Substitutions in an antibody Fv against an RPAP2 homolog

The target is the RNA polymerase II subunit B1 CTD phosphatase RPAP2 homolog from Cyclorrhapha, or possibly one domain of it: MTTEKGEQLRQQLIAAVVKKRAAIARAHEIVIRLMEPGIPEPEFLSLLWGIDPSNYSDIVDERDINKLCGYPLCSNILENVPKQKYSISASKNKVYDLTERKKFCCGYCFKASEYIKAQVPVSPLWLRDREVRPKFQLLPRDTT

The starting antibody Fv is: VH: QITLKESGPTLVKPTQTLTLTCTFSGFSYLLSGVGISWIRQPPGKALEWLASIDWKDEKYYNPSLKSRLTVTKDTSKNQVVLTMTNMDPVDTATYYCARNFLNIIGYWGQGTLVTVSS VL: DIQMTQSPSSLSTSVGDRVTITCRASQDIILFVAWYQQKPGKAPKLLIYDSSTLKSGVASRFSGSGSGTDFTFTISSLQPEDVATYFCQQEYSNSLTFGQGTKLEIK

The two are predicted to dock like this:
Amino acid sequence: MTTEKGEQLRQQLIAAVVKKRAAIARAHEIVIRLMEPGIPEPEFLSLLWGIDPSNYSDIVDERDINKLCGYPLCSNILENVPKQKYSISASKNKVYDLTERKKFCCGYCFKASEYIKAQVPVSPLWLRDREVRPKFQLLPRDTT
Amino acid sequence: QITLKESGPTLVKPTQTLTLTCTFSGFSYLLSGVGISWIRQPPGKALEWLASIDWKDEKYYNPSLKSRLTVTKDTSKNQVVLTMTNMDPVDTATYYCARNFLNIIGYWGQGTLVTVSS
Amino acid sequence: DIQMTQSPSSLSTSVGDRVTITCRASQDIILFVAWYQQKPGKAPKLLIYDSSTLKSGVASRFSGSGSGTDFTFTISSLQPEDVATYFCQQEYSNSLTFGQGTKLEIK
């Protein structure tokens, strides 16, 4: 019956719209939460499943506006960052674009942030209920 | 911390133009889905939406007031400005600016009472 | 141009009672309704969005339900600090509209 099949299709479309809206709103709340200093490590790791790399970049950018280090686990203020756009490392034979580095208080936080960002899935947030959650790992600290 | 604060005159004469400034901090209006909304509330009455401006610089106005309203933003000052022309005593209200995300208003300023009288 | 009709306009009840406030939209808005609490002299505070999603930090005694045109806001056990005016708002259209409000008092 076309009426019965039509109602089933309508309910499926409504559920898809609702699911997508909820995932986007949740990701937005996570961005707001991770803009704040002082987040515990377990909470940080638990929230990453709800965001994508674009959301992660938003967190870093919003923290920069508030003069906080871009790494969400860091509470340092951005007072002593490079002002130049590029730098040259003779030992590594590379030119660095400092646009992103300037958003972090130190080299470790920059590397730690990029390390965790690379683990954030690129898949649409609302389609993840059937995906395997990655084991998010923090950048190891130097022991030497 | 997300904050918004309204500033401008608290007393306006009939026929004058009201200019209110929303100064916000703790967030970027460049975030996708984010905007600033202006909402007023006459004493003891319901909330009335006036205007919104979003991250793409798209502007939305209450149709019944559209000819009297202009909303703009100043990216260099983290400010959104509302202008309302031809003020009348019925426009006496508390005026709020608020942070809008996909039409959900999660953060409100404290409001500023604007009185319109001779 | 979406009208939000809220009822009742006022309500007086006892601490510990269940409170129910309803909001009807003039058209199907799926589940895109927010609920706000406003205490005298203060700005509104968002409690619930998307019909039933509780904003972070809001007490669990507050809840919402409904879809289509009919929406319900519930306080499971009224507390003295819940004395306020409550508003619904449709999130569907960029032309935001609010219900008229429900003034909640303790008798």

The site is mostly helical. One stretch of the target presents hydrophobic residues such as Ile14, Val18 and Ile24 among Arg10, Arg21 and His28, while another carries the acidic Asp58 and Glu62. Numbering is sequential along each chain and follows no antibody scheme. All structures and binding effects here are computed, and would need experiments to confirm them. Each design is compared with the parent sequence, meaning the best one so far.

1. Do heavy-chain F101I and light-chain D50N favour or disfavour binding? They are predicted to disfavour it. In the parent sequence, heavy-chain Phe101 rests against target His28, and light-chain Asp50 forms a salt bridge with target Arg21. Losing either the ring or the charge could matter, but the design has no reliable placement on the target.

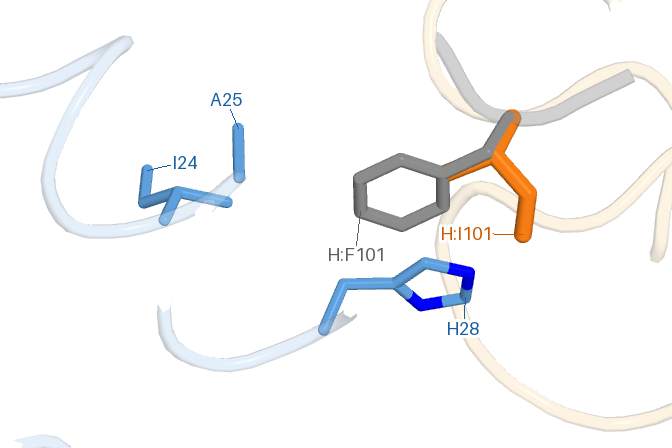
Heavy-chain F101I is overlaid on the parent pose near target Ile24, Ala25 and His28, with the old side chain gray, the new one orange and target residues blue. Only one of the repeated predictions is pictured each time, with dashes for its possible hydrogen bonds; a bond that most other predictions lack is treated as absent in the text.

2. In short, what is the expected effect of light-chain F32L? It is expected to enhance binding, and is carried forward. Leucine meets target Arg21 as phenylalanine did, but the antibody shifts. Heavy-chain Ser28 gains a hydrogen bond and packing with target Glu62, heavy-chain Leu31 reaches target His28, and light-chain Tyr49 leaves target Glu29. The smaller side chain may let the heavy chain settle closer.

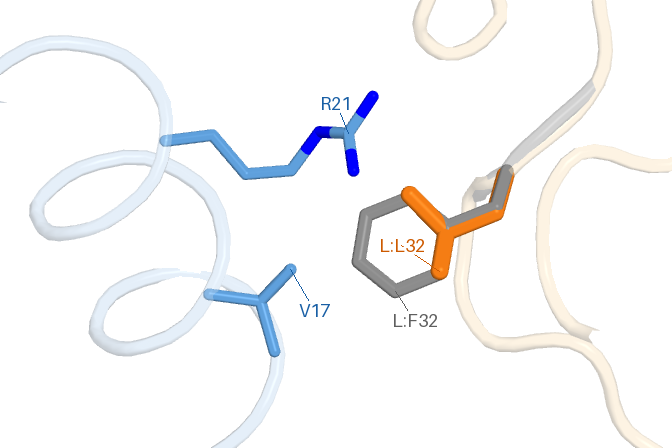
Light-chain F32L is shown near target Val17 and Arg21, with the old binder overlaid on the new pose.

3. Would heavy-chain L31H and L102M with light-chain L31Y make binding worse or better? Far worse, by prediction. Heavy-chain Leu31 contacts target His28, Val31 and Asp58, heavy-chain Leu102 contacts target Ile24, and light-chain Leu31 covers target Ile14 and Val18. No dependable pose emerges, perhaps because several packing patches change at once.

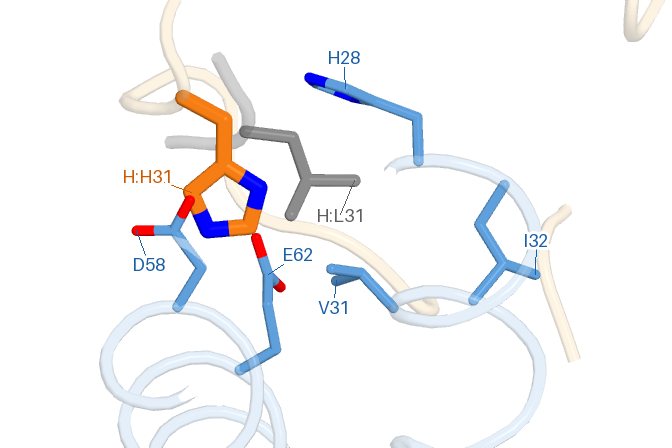
Heavy-chain L31H is shown with target His28, Val31, Ile32, Asp58 and Glu62.

4. Do heavy-chain L31F and S32F with light-chain L32I compromise recognition? Yes, modelled recognition is severely compromised, and the pose is uncertain. The rings may crowd target His28 and Asp58, which heavy-chain Leu31 lies against and Ser32 only grazes. Isoleucine also reshapes the light-chain side chain facing target Arg21, so no single substitution can be blamed.

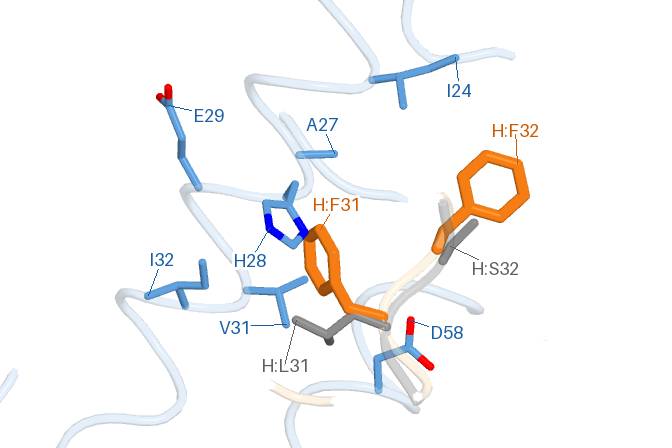
Heavy-chain L31F and S32F are overlaid on the parent pose near target His28, Val31 and Asp58.

5. Would you expect heavy-chain S28K and L102W with light-chain D50H to push affinity up or down? Sharply down, as computed. Heavy-chain Ser28 hydrogen-bonds to target Glu62, while heavy-chain Leu102 and light-chain Asp50 both engage target Arg21. Adding bulk and removing negative charge beside that arginine may explain why no convincing complex forms.

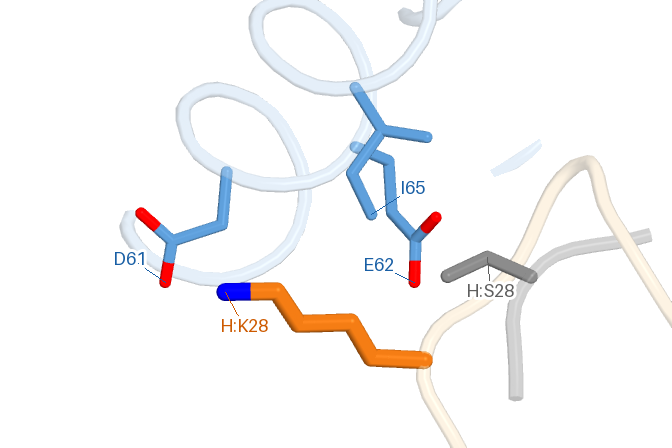
Heavy-chain S28K is shown with target Asp61, Glu62 and Ile65.

6. Is binding favoured or disfavoured by heavy-chain L30V, S32L and F101S? It is predicted to be disfavoured. Heavy-chain Leu30 touches target Ile65, and heavy-chain Phe101 covers target Ala25 and His28. Shrinking both probably sacrifices packing, while S32L adds bulk near target Asp58. The new pose is too uncertain to check either idea.

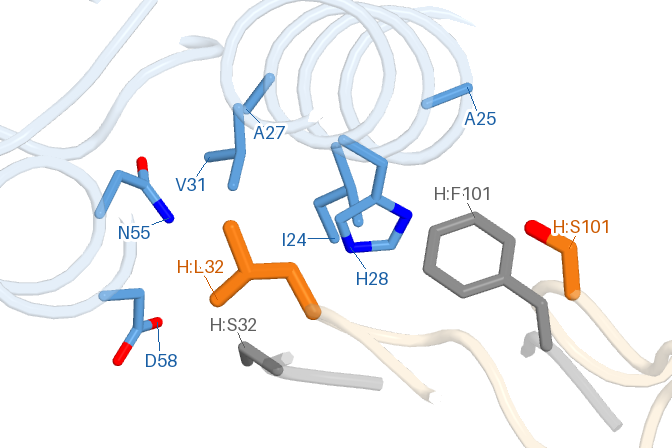
Heavy-chain S32L and F101S appear near target Ile24, Ala25, His28 and Asp58.

7. Briefly, what effect on binding is expected from heavy-chain L102F? It is expected to diminish binding greatly. Heavy-chain Leu102 hydrogen-bonds through its backbone to target Arg21 and nestles against target Ile24. Phenylalanine is also hydrophobic, yet this substitution alone leaves no credible pose, suggesting that the position needs leucine's particular size and shape.

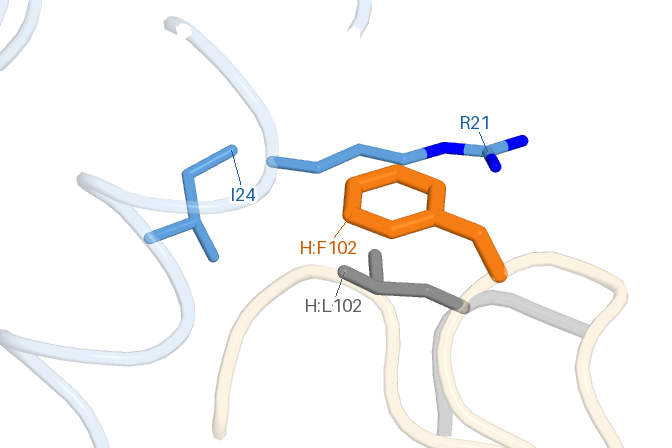
Heavy-chain L102F is shown with target Arg21 and Ile24.

8. Hypothetically, would heavy-chain S32K with light-chain L31I make binding worse or better? Better, in the model, and both join the parent sequence. Heavy-chain Ser32 only brushes target His28 and Asp58, whereas the longer lysine hydrogen-bonds to target Ser54, in an acidic neighbourhood that should suit its charge. Light-chain Ile31 keeps leucine's contacts with target Ile14 and Val18. Either substitution could contribute.

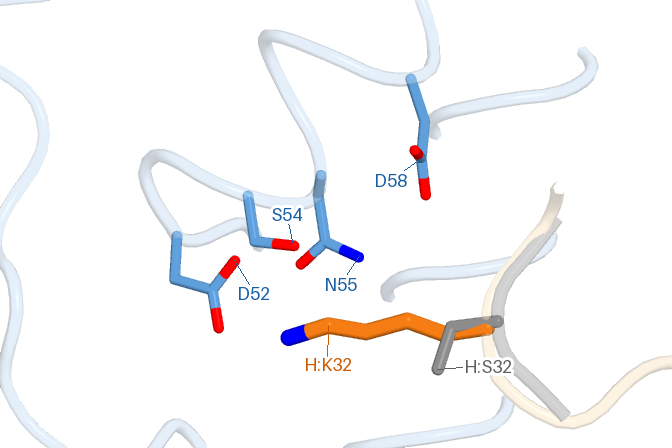
Heavy-chain S32K is shown with target Asp52, Ser54, Asn55 and Asp58.

9. Is recognition compromised by heavy-chain F27M and L31D with light-chain D28E? Yes, predicted recognition suffers greatly, with no trustworthy pose. L31D puts a negative charge where leucine lay against target Val31, Asp58 and Glu62, so repulsion is plausible. However, D28E also lengthens the salt-bridge partner of target Arg10, and F27M alters a marginal contact with target Glu62.

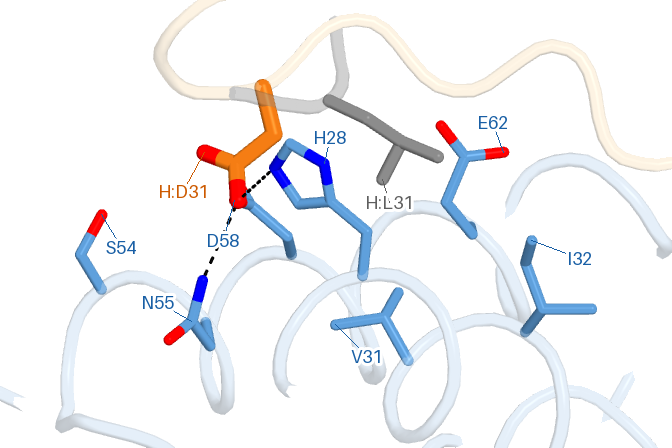
Heavy-chain L31D appears near target His28, Val31, Asp58 and Glu62.

10. In your view, do heavy-chain F101N, L102I and I104L push affinity up or down? Far down, by prediction. Heavy-chain Phe101 and Leu102 together cover target Arg21, Ile24, Ala25 and His28, while heavy-chain Ile104 hardly reaches that arginine. A polar amide and altered branching may spoil this CDR-H3 surface, though the design cannot be placed reliably.

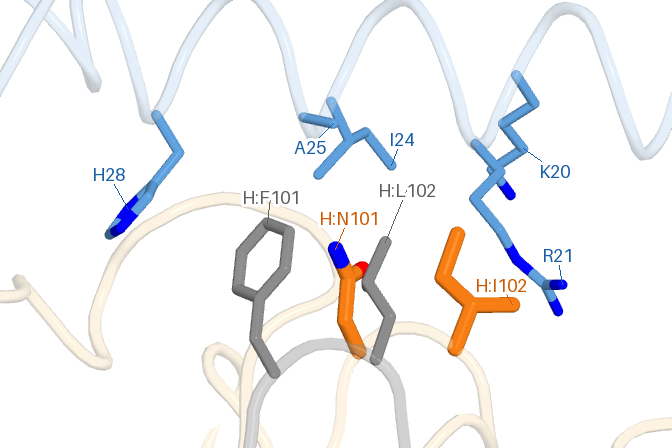
Heavy-chain F101N and L102I appear near target Arg21, Ile24, Ala25 and His28.

11. Do heavy-chain G35K and R99V with light-chain K55Q favour or disfavour binding? They favour modelled binding, and all are kept. Heavy-chain Arg99 gives up its hydrogen bond to target His28, and none of the new residues touches the target consistently. Elsewhere, heavy-chain Ser28 and Lys32 gain backbone hydrogen bonds to target Glu62 and Asp58, respectively. The benefit may be indirect, through the positioning of CDR-H1.

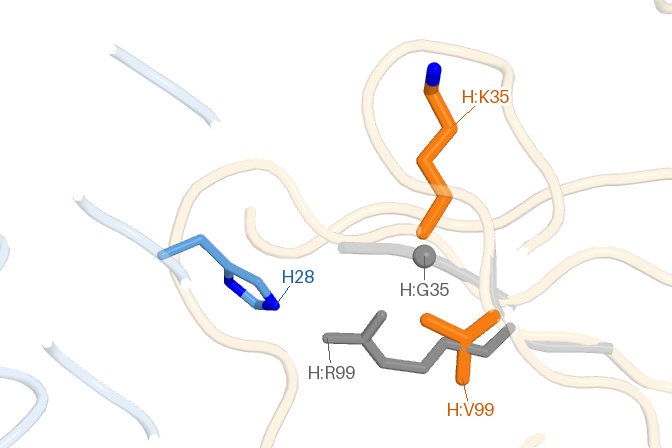
Heavy-chain R99V and G35K are shown with target His28.

12. What is the expected effect of heavy-chain V34L with light-chain D28N? They are expected to diminish binding greatly. Neutral light-chain Asn28 loses the salt bridge to target Arg10, a plausible cause. Heavy-chain Leu34 skims target His28 just as valine did, but heavy-chain Lys32 loses its hydrogen bond to target Ser54, so the heavy chain may share the blame.

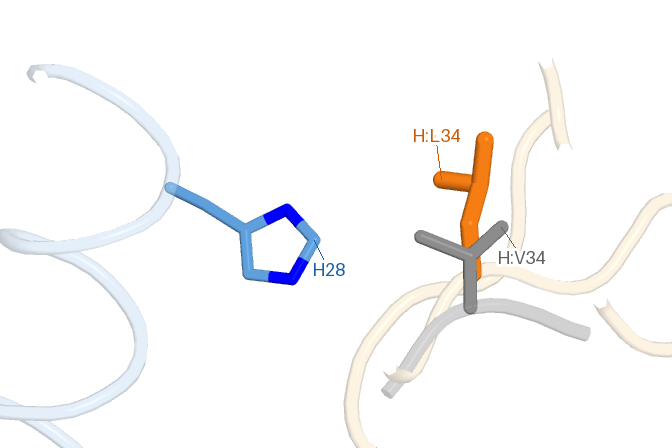
Heavy-chain V34L is shown with target His28.

13. Would light-chain I30L make the antibody worse at binding or better? Neither, by prediction, so the parent sequence stays. Leucine keeps contact with target Ile14 but loses target Leu13. Light-chain Leu32 gains packing with target Val17 and light-chain Ser67 hydrogen-bonds to target Arg10, while light-chain Asp50 loses packing with target Arg21. These changes seem to cancel.

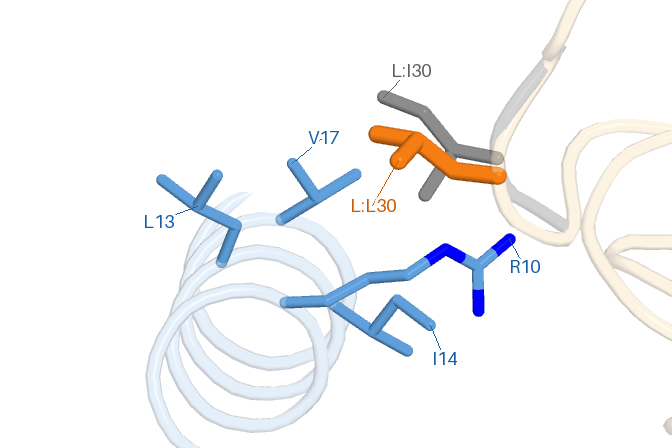
Light-chain I30L is shown with target Arg10, Leu13, Ile14 and Val17.

14. Does heavy-chain L102D with light-chain D28S compromise recognition? Yes, computed recognition is badly compromised, and no clear pose remains. Aspartate is probably a poor replacement for leucine against target Ile24, even with target Arg21 nearby. Serine, meanwhile, lacks the charge that pairs light-chain Asp28 with target Arg10.

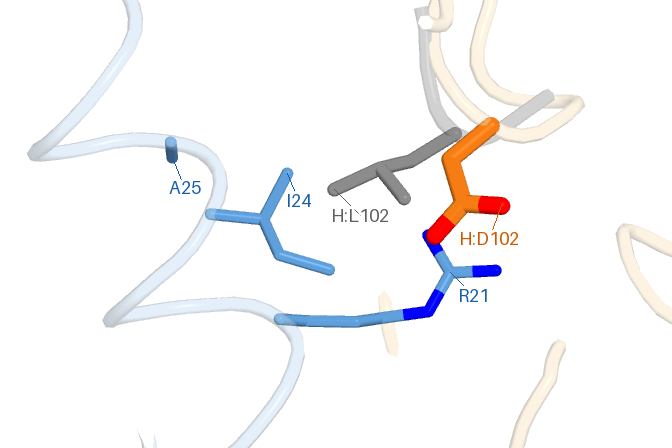
Heavy-chain L102D is shown with target Arg21, Ile24 and Ala25.

15. Would you say heavy-chain Y29A pushes affinity up or down? Neither direction, it seems from the prediction, and it is not adopted. Alanine gives up tyrosine's hydrogen bond to target Asp58 and its packing with target Asp61, Glu62 and Ile65. Heavy-chain Leu31 also loses target Val31, and heavy-chain Lys32 loses its salt bridge to target Asp52 and backbone bond to target Asp58. The contacts do not explain why this costs so little.

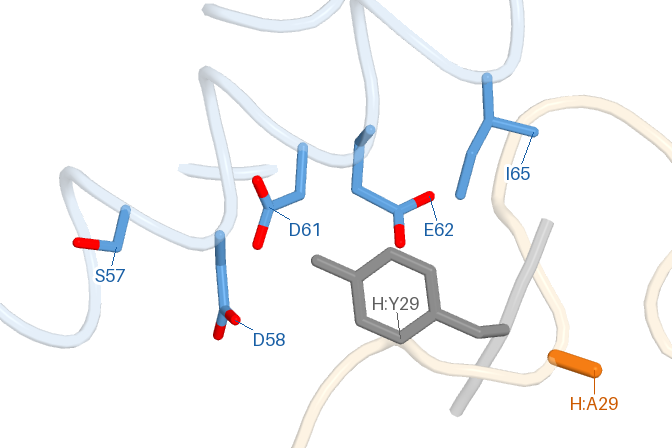
Heavy-chain Y29A appears near target Asp58, Asp61, Glu62 and Ile65.

16. Do heavy-chain G26M and L102G favour or disfavour binding? They strongly disfavour it in the model, leaving the pose unresolved. L102G removes the side chain lying against target Arg21 and Ile24, and may loosen the loop. G26M adds bulk where glycine scarcely meets target Met35, and its share is unknown.

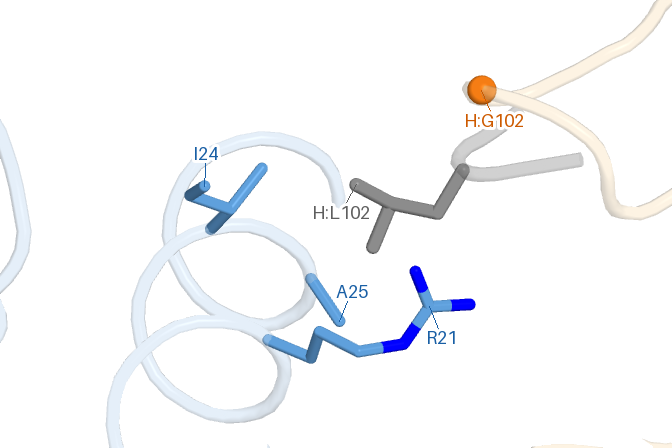
Heavy-chain L102G is shown with target Arg21, Ile24 and Ala25.

17. In brief, what is expected of heavy-chain S28K and Y29P with light-chain I31R? They are expected to diminish binding greatly. Heavy-chain Lys28 keeps the backbone bond to target Glu62, but heavy-chain Pro29 makes no steady contact, heavy-chain Lys32 loses its bonds to target Asp52 and Asp58, and light-chain Arg31 loses target Ile14. New packing with target Ala25 and Ile32 does not compensate. Since Y29A tolerates similar heavy-chain losses, proline's rigidity or the added charges may be responsible.

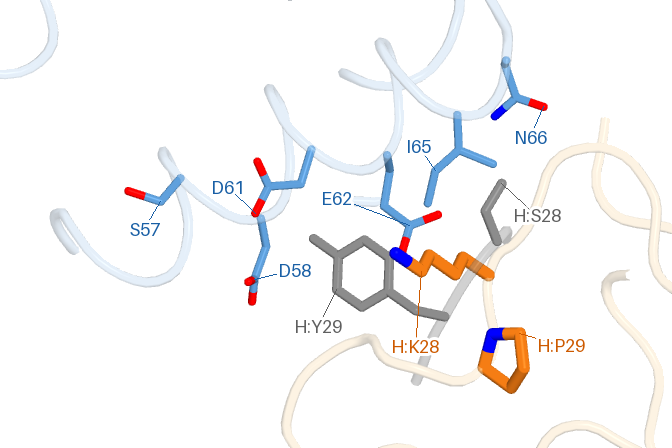
Heavy-chain S28K and Y29P appear near target Asp58, Asp61, Glu62 and Ile65.

The best sequence overall is design 11: VH: QITLKESGPTLVKPTQTLTLTCTFSGFSYLLKGVKISWIRQPPGKALEWLASIDWKDEKYYNPSLKSRLTVTKDTSKNQVVLTMTNMDPVDTATYYCAVNFLNIIGYWGQGTLVTVSS VL: DIQMTQSPSSLSTSVGDRVTITCRASQDIIILVAWYQQKPGKAPKLLIYDSSTLQSGVASRFSGSGSGTDFTFTISSLQPEDVATYFCQQEYSNSLTFGQGTKLEIK

It carries heavy-chain S32K, G35K and R99V and light-chain L31I, F32L and K55Q. Its predicted binding is far better than that of the starting antibody, with moderate confidence in the interface.

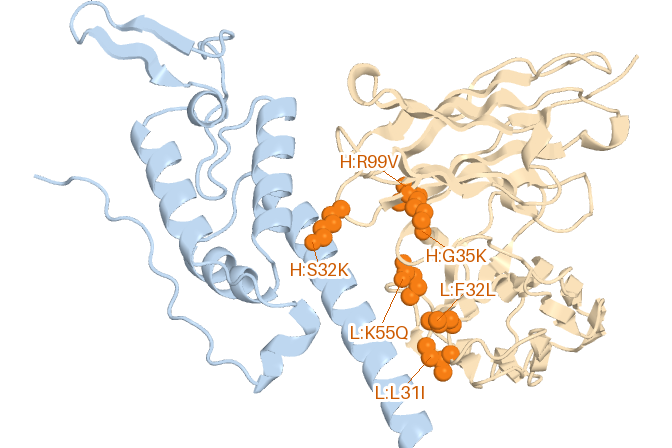
The final complex is shown with the target pale blue, the binder pale orange and side chains that differ from the start as orange spheres.

The predictions favour a binder that pairs acidic side chains with the target's arginines: light-chain Asp28 with target Arg10, and light-chain Asp50 and Glu91 with target Arg21. Around them, they favour aliphatic residues at light-chain positions 30 and 31 against target Ile14 and its neighbours, and leucine over phenylalanine at light-chain position 32. Heavy-chain Leu31, Phe101 and Leu102 supply hydrophobic packing from target Arg21 to Val31, with Leu102 the best supported. Heavy-chain Ser28 and Lys32 offer polar partners to the acidic stretch, whereas heavy-chain Tyr29 appears dispensable.

The predictions argue against replacing heavy-chain Leu102. More tentatively, because these substitutions come in combination, they also argue against neutralising light-chain Asp28 or Asp50, removing the ring of heavy-chain Phe101, or putting charged or aromatic residues at position 31 of either antibody chain.